Q: A tyrosine on a helix, flanked by a proline and an asparagine, marks the site on this Mycobacterium polyketide synthase, shown here as what may be a single domain. The binder is an antibody Fv.

Target: MKSYDEIEAMLAEQVADRTGTPANEVDRTRRFDKLGLDSADAVRLVGELEDFVGRPLSAALPYNYPTIEQLARCIANGDD

Starting design: VH: QITLKESGPTLVKPTQTLTLTCTFSGFSLDELGTAVSWIRQPPGKALEWLASIFWADIKEYNPSLKSRLTVTKDTSKNQVVLTMTNMDPVDTATYYCARMVAGEDAYWGQGTLVTVSS VL: DIQMTQSPSSLSTSVGDRVTITCRASQDINNYLAWYQQKPGKAPKLLIYDADKLQSGVASRFSGSGSGTDFTFTISSLQPEDVATYFCQQHFNSTLTFGQGTKLEIK

In silico complex, binder last:
């Protein structure tokens, strides 16, 4: 089972790879679209998250959980 | 400036299929985090969500109405189309389309009254 | 399916009074709750999002509070232009559900 901290760090790494920002400096509370991700990035982000946690996830999750913190919390709690 | 407008027939006979078009401006449905939702309100009654279509062409439907509903988009025309089959007088309502970004924004069209009667 | 139970269904009070409306969700929806105002013949207008955040351009007399299952909407000092129906709305898990509404009148 992946923890909140593990999921948050994984998401920050994925965003960092796309944006060129060091992972430890990625704003966990800023919306993905304001971090510079487009729709294709978000689909890929959820796909990577799905592989990381080992279960199916909806590509629409960033709609209700549009920040790293919110998405990581949702997955860690099983609230999806 | 974000605007949405509903268009389609205002009178439909029982058993017919309703087709409504939402035409919008000021955003693209391909933008991350964007959804367009269809919501109806029978006269004097509560709002009822019908369907949503999201930026990734993901669709969600009200489970009690799912068998009667189809939502599609045409991104090049900035349009979303709702189809509702087997209309009945109880479906008489004002139908709204709305752009919703969860946790932050909601922009509604002015609504269109659809009357279902013989 | 997440049900929203709103109370009261109607309320009549005086200009300047404090108004309180509540919503209860059938399950924990965190803070994914909005409050809308609707005047006759008009589309709903968003007042409060994420349970307690005031939408831009909305008067500061409107406020919201709560999380989980119990939510409260408050008008600190009722004004004549606040005569309307007020709805709560949840947006947890990509679904939308609305409360049945509270009709607010001035006596």

What are the comparisons between mutants based on?

A: Every structure and every effect on binding is a computed prediction, not a measurement. Each mutant is made from the best design so far, the working design, and compared with it. Residues are numbered sequentially along each chain, not by an antibody scheme.

Q: What happens with heavy-chain E104R and light-chain S94G?

A: The mutant ranks worse. It reverses a charge in CDR-H3 and removes a hydroxyl side chain from CDR-L3. Neither it nor the starting design is placed reliably on the target, so contacts cannot explain the difference.

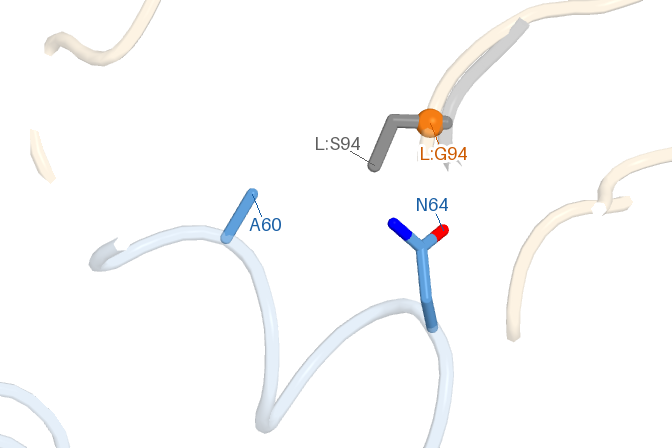
Light-chain S94G near target A60 and N64, with the old side chain in gray, the new in orange and target residues in blue. Dashes in these pictures mark polar contacts in a single prediction; the discussion ignores those that don't recur across predictions.

Q: And heavy-chain I58R with light-chain F92L?

A: That is a predicted loss. A hydrophobic residue in CDR-H2 becomes charged, and CDR-L3 gives up an aromatic ring. The binding geometry remains uncertain, and neither mutation is kept.

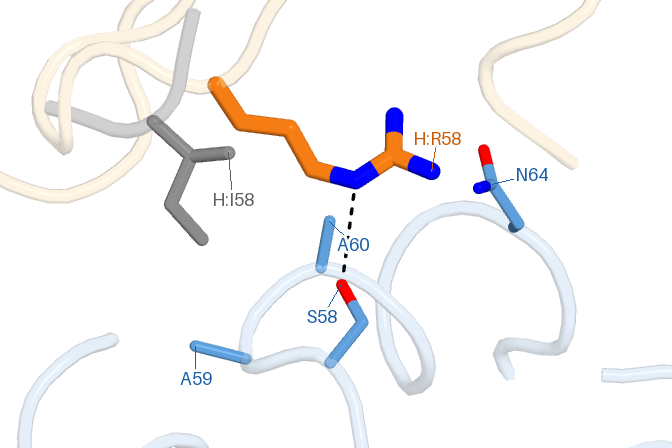
Heavy-chain I58R with target S58, A59, A60 and N64.

Q: How about heavy-chain M100K with light-chain Y32F?

A: The predicted effect is negative. Lysine adds a charge to CDR-H3, while phenylalanine keeps the CDR-L1 ring without its hydroxyl. With no dependable complex, the cause stays open.

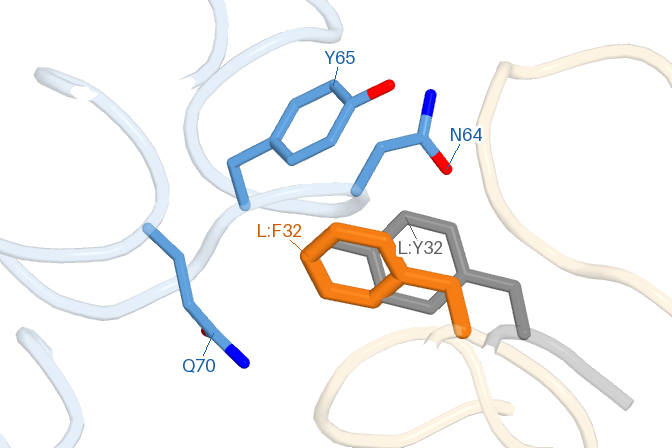
Light-chain Y32F with target N64, Y65 and Q70.

Q: What about two light-chain mutations, Y32D and S94R?

A: They are predicted to be damaging. Each puts a charge where the residue is neutral, but the antibody's placement is too doubtful to assign either a partner.

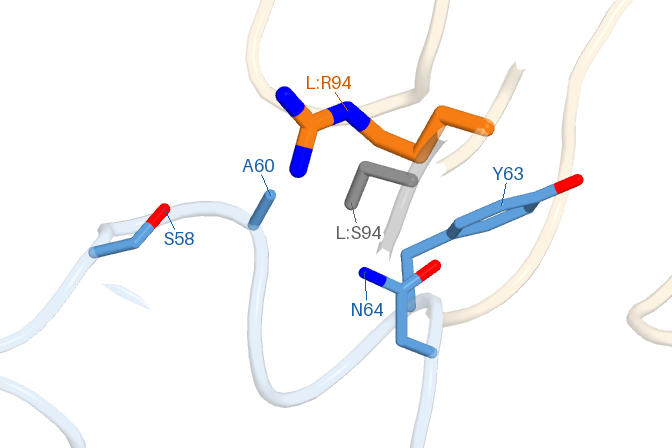
Light-chain S94R with target S58, A60, Y63 and N64.

Q: And heavy-chain E31T with L32I?

A: This mutant ranks about level. CDR-H1 loses an acid and trades leucine for its isomer, still without settling on the target. The starting sequence remains the working design.

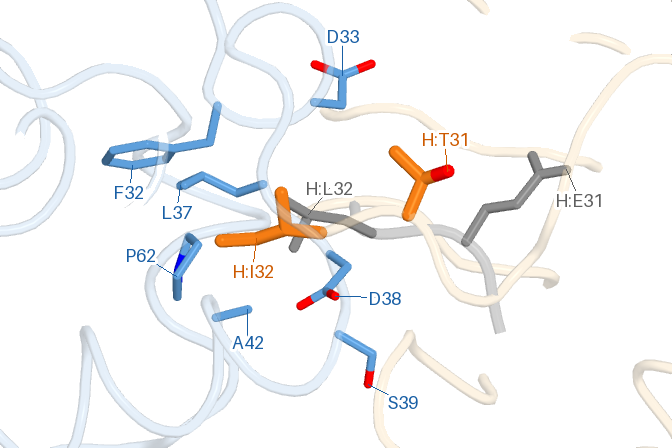
Heavy-chain E31T and L32I with target F32, D33, L37 and A42.

Q: What do heavy-chain F54R and light-chain F92L do?

A: They rank worse. Aromatic rings go from both CDR-H2 and CDR-L3, though there is no trustworthy interface from which to read a reason.

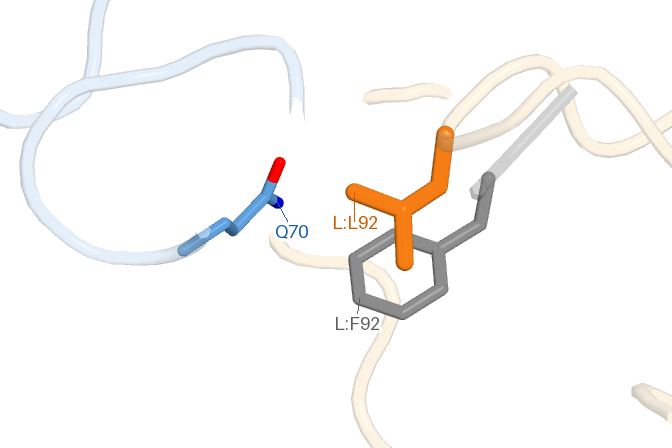
Light-chain F92L near target Q70, with the old binder laid onto the new pose.

Q: And heavy-chain G33L with light-chain Y32F?

A: That brings a large predicted gain and becomes the working design. The antibody now takes a well-defined position. Heavy-chain L33 in CDR-H1 lies against target R31, D33, P62 and P66, and light-chain F32 rests on target Y65. Leucine plausibly supplies packing surface that glycine lacks, and may steady the loop. Y32F also appears in the lower-ranked M100K mutant, which points toward the leucine, but neither mutation is seen alone.

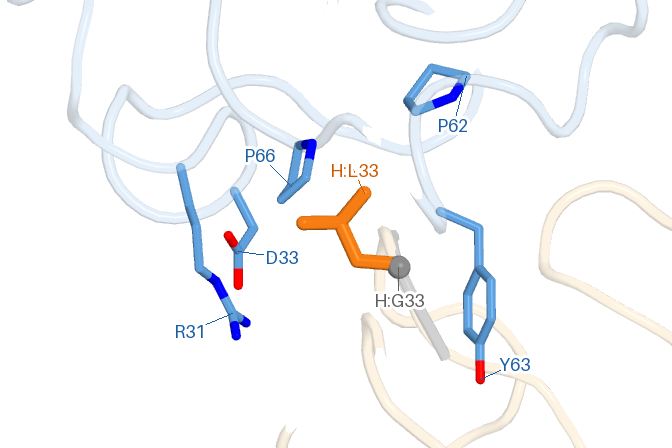
Heavy-chain G33L with target R31, D33, P62, Y63 and P66.

Q: From there, what about heavy-chain L32I with light-chain H91F?

A: The predicted effect is negative. Light-chain H91 hydrogen-bonds to target N64 through both side chain and backbone, whereas phenylalanine only grazes it. Heavy-chain I32 keeps most of the leucine's packing, losing target F32 but adding a backbone hydrogen bond to target S39. Heavy-chain L33 also slips off target R31 and P66. The N64 bonds are a likely cost, since a phenyl ring has no polar group to offer an amide.

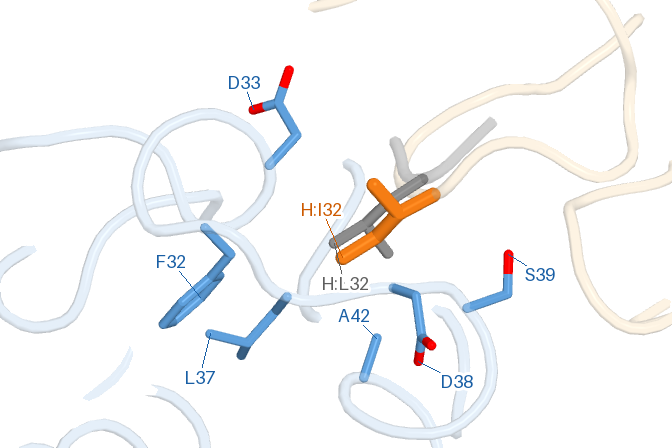
Heavy-chain L32I with target F32, D33, L37, D38, S39 and A42.

Q: How do heavy-chain L33I and light-chain F92G fare?

A: They rank worse. Heavy-chain I33 touches target Y63 in place of all the leucine's partners, perhaps because branching close to the backbone fits this spot poorly. Light-chain G92 trades packing on target D79 for a backbone hydrogen bond to target Y65. A salt bridge appears between heavy-chain D105 and target R31, but light-chain H91 loses its backbone bond to target N64.

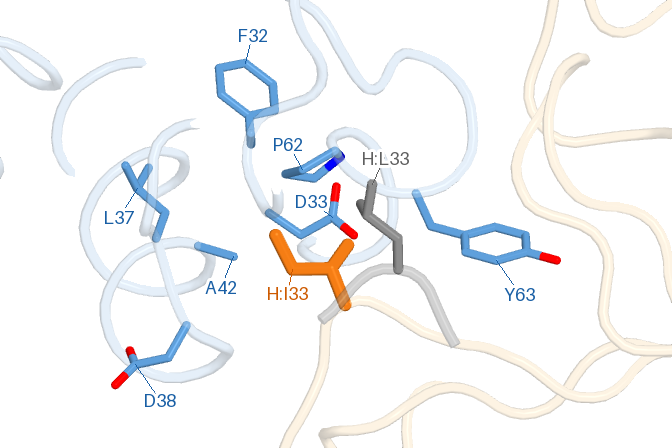
Heavy-chain L33I with target F32, D33, P62 and Y63.

Q: And heavy-chain W55R with light-chain F32L?

A: The predicted loss is large. In the working design, heavy-chain W55 spreads across target S39, A60, P62 and Y63, and light-chain F32 meets target Y65. The mutant has no reliable placement at all. Broad aromatic faces probably matter at one or both positions.

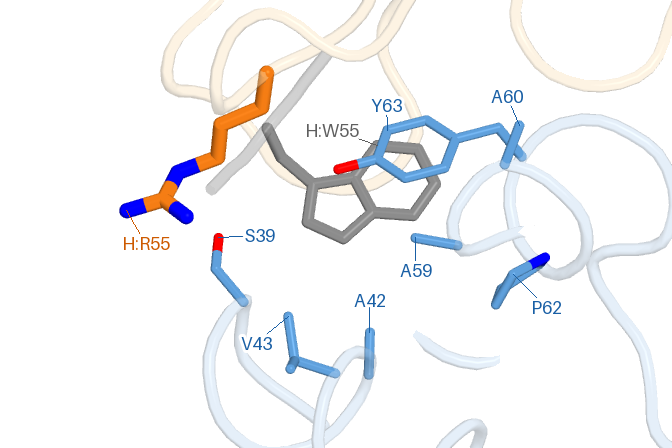
Heavy-chain W55R with target S39, A60, P62 and Y63.

Q: What about heavy-chain L33K with F54W?

A: This mutant ranks far worse, and its position on the target becomes uncertain. The leucine it replaces packs by target R31 and the prolines, and the phenylalanine covers target A60 and Y63. Lysine may be repelled by that arginine, or tryptophan may be too bulky; the pair cannot separate these ideas.

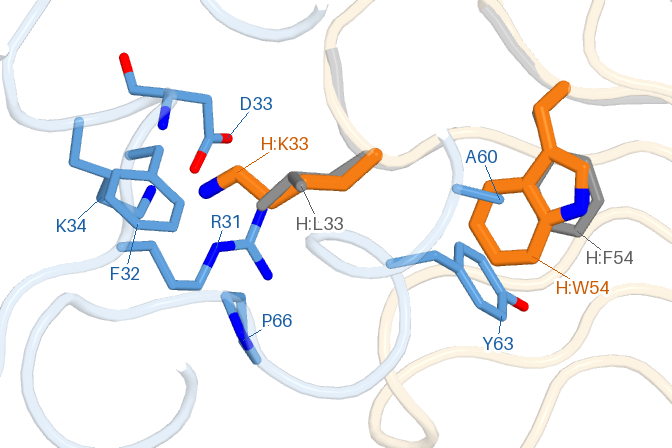
Heavy-chain L33K and F54W laid onto the earlier design's pose, with target R31, D33, A60, Y63 and P66.

Q: And heavy-chain L32R with A102M?

A: These are predicted to be damaging. Heavy-chain L32 nestles among target F32, D33, L37, D38 and A42, while arginine makes only a backbone hydrogen bond to target S39. Heavy-chain M102 reaches target R31 and Y63 as well as the alanine's partner, P66. However, the antibody shifts, and heavy-chain L33 leaves target R31, P62 and P66. A charge in a partly hydrophobic patch, or extra bulk in CDR-H3, could be responsible.

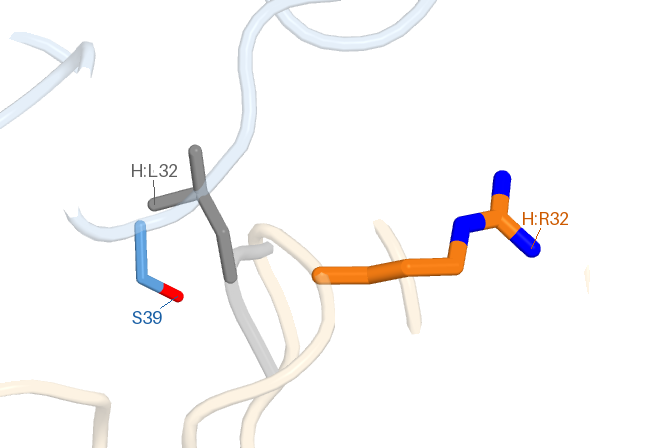
Heavy-chain L32R near target S39, with the old binder laid onto the new pose.

Q: What happens with heavy-chain L32I and W55F?

A: The pair is predicted to be tolerated, with no real change in rank, so the working design stays. Isoleucine again holds most of the leucine's patch and bonds to target S39 through the backbone. Phenylalanine keeps target S39 and Y63, exchanging A60 and P62 for A42. Both positions seem to accept a similar side chain, which casts more suspicion on light-chain H91F in its earlier pairing with L32I.

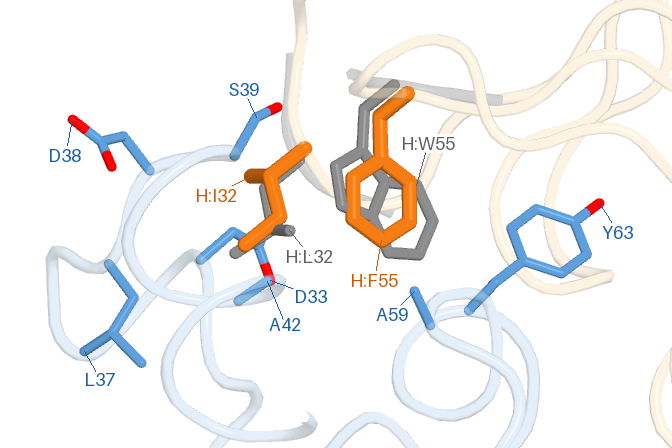
Heavy-chain L32I and W55F with target L37, S39, A42 and Y63.

Q: And heavy-chain L33S with light-chain H91F?

A: That is a predicted loss. Serine only brushes target R31, P62 and Y63, apparently too small to replace the leucine's packing. Light-chain F91 keeps the backbone hydrogen bond to target N64 but lacks the histidine's side-chain bond. A new backbone bond from light-chain S94 to the same asparagine seems not to compensate.

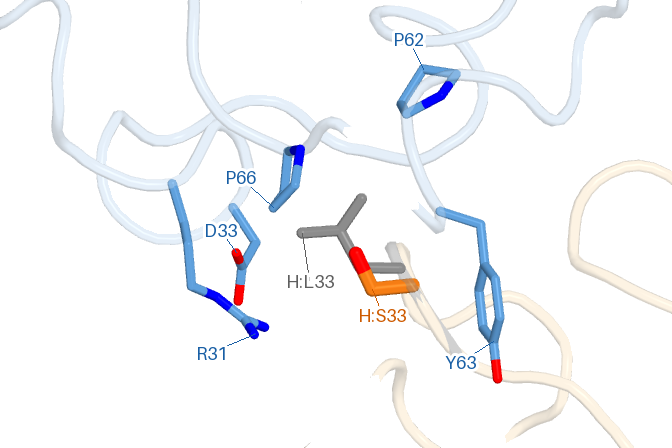
Heavy-chain L33S with target R31, D33, P62, Y63 and P66.

Q: How about heavy-chain V101R with light-chain F92R?

A: The predicted effect is positive, and both mutations join the working design. Heavy-chain V101 hardly reaches the target, whereas arginine forms a salt bridge with target D33, despite lying near the positive target R31. Light-chain R92 preserves the packing on target D79 and adds a salt bridge and a hydrogen bond to its backbone. Long basic side chains meeting acids plausibly explain the gain, though each one's share is unknown.

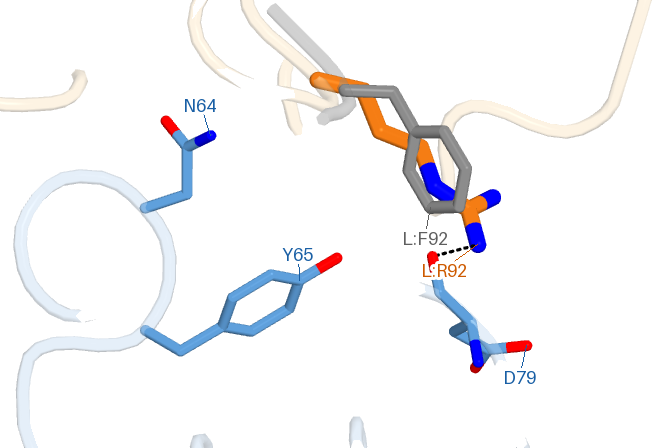
Light-chain F92R with target N64, Y65 and D79.

Q: What do heavy-chain R101E and A102S do?

A: They rank worse. Glutamate swaps the bridge to target D33 for one to target R31, and serine hydrogen-bonds to target Y63 where alanine packs against it. Those contacts look reasonable, but heavy-chain L33 loses its packing on target R31 and P66. The new polar contacts may be worth less than what they displace.

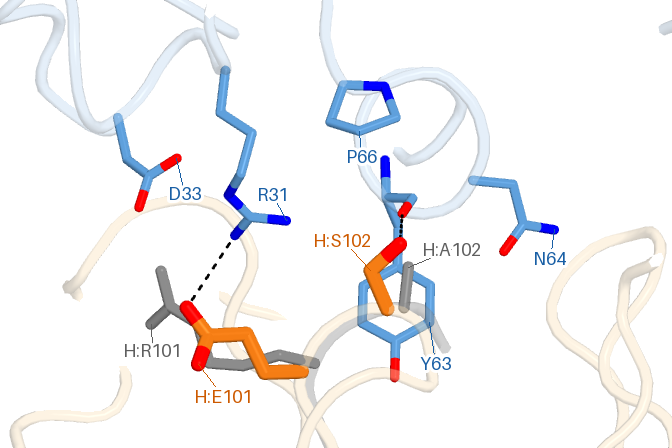
Heavy-chain R101E and A102S with target R31, D33, Y63 and P66.

Q: And heavy-chain A35K with M100N?

A: This pair is predicted to be advantageous and is carried forward. Lysine in CDR-H1 packs against target Y63, as alanine does, while asparagine loses the methionine's backbone hydrogen bond to that tyrosine and scarcely touches it. The contacts do not explain the gain.

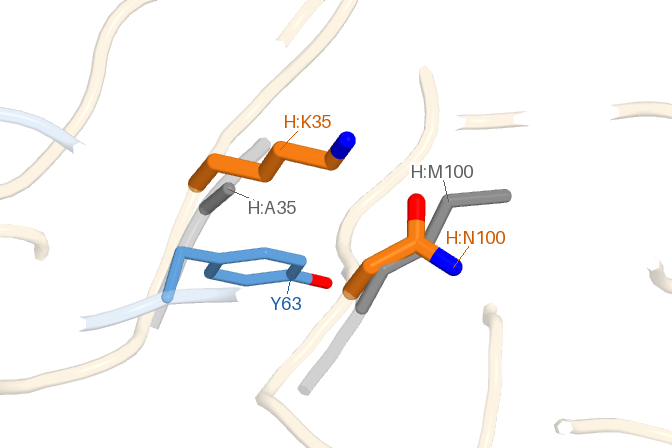
Heavy-chain A35K and M100N with target Y63.

Q: What about heavy-chain K35I with E104D?

A: The result is a predicted loss, so neither is kept. Isoleucine still meets target Y63, but heavy-chain E104 has a salt bridge with target R31, and aspartate makes no lasting contact. Being a carbon shorter, it probably cannot reach, although the lysine's removal may also count.

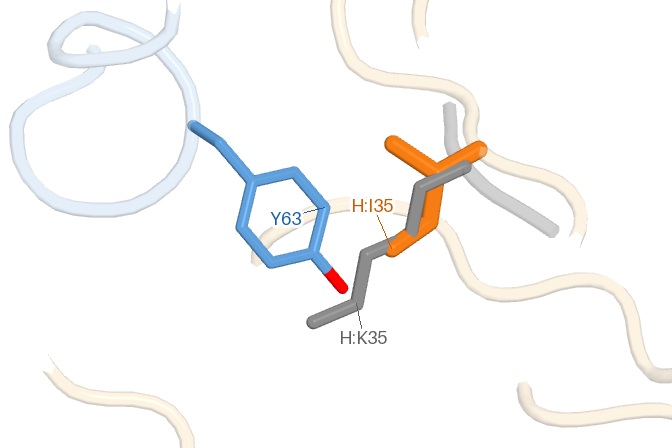
Heavy-chain K35I with target Y63.

Q: Which design ranks best overall?

A: The one with heavy-chain G33L, A35K, M100N and V101R, plus light-chain Y32F and F92R. It ranks far better than the start, and its interface is predicted with confidence.

Final design: VH: QITLKESGPTLVKPTQTLTLTCTFSGFSLDELLTKVSWIRQPPGKALEWLASIFWADIKEYNPSLKSRLTVTKDTSKNQVVLTMTNMDPVDTATYYCARNRAGEDAYWGQGTLVTVSS VL: DIQMTQSPSSLSTSVGDRVTITCRASQDINNFLAWYQQKPGKAPKLLIYDADKLQSGVASRFSGSGSGTDFTFTISSLQPEDVATYFCQQHRNSTLTFGQGTKLEIK

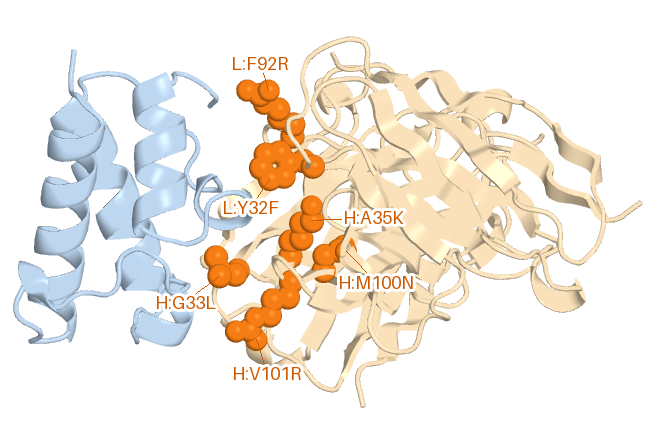
The whole final complex, with the target in pale blue, the binder in pale orange and side chains that differ from the start as orange spheres.

Q: So what does this target want from a binder?

A: The predictions favor hydrophobic packing from the heavy chain, centered on target P62 and Y63. Heavy-chain K35, F54, W55 and A102 surround the tyrosine, with phenylalanine tolerated at 55. Leucine is favored at heavy-chain 33, against the target's P62 and P66, and leucine or isoleucine at heavy-chain 32, by target L37 and A42.

Around that core, they favor long charged side chains: heavy-chain R101 for target D33, heavy-chain E104 for target R31, and light-chain R92 for target D79, although only its hydrogen bond to the backbone persists in the final model. The light chain also supplies an aromatic ring at 32 for target Y65 and a hydrogen-bonding histidine at 91 for target N64.

They disfavor mutants with isoleucine, serine or lysine at heavy-chain 33, arginine at heavy-chain 32 or 55, a shorter acid at heavy-chain 104, or phenylalanine at light-chain 91. Because the mutations all come in pairs, each single-position preference is an inference.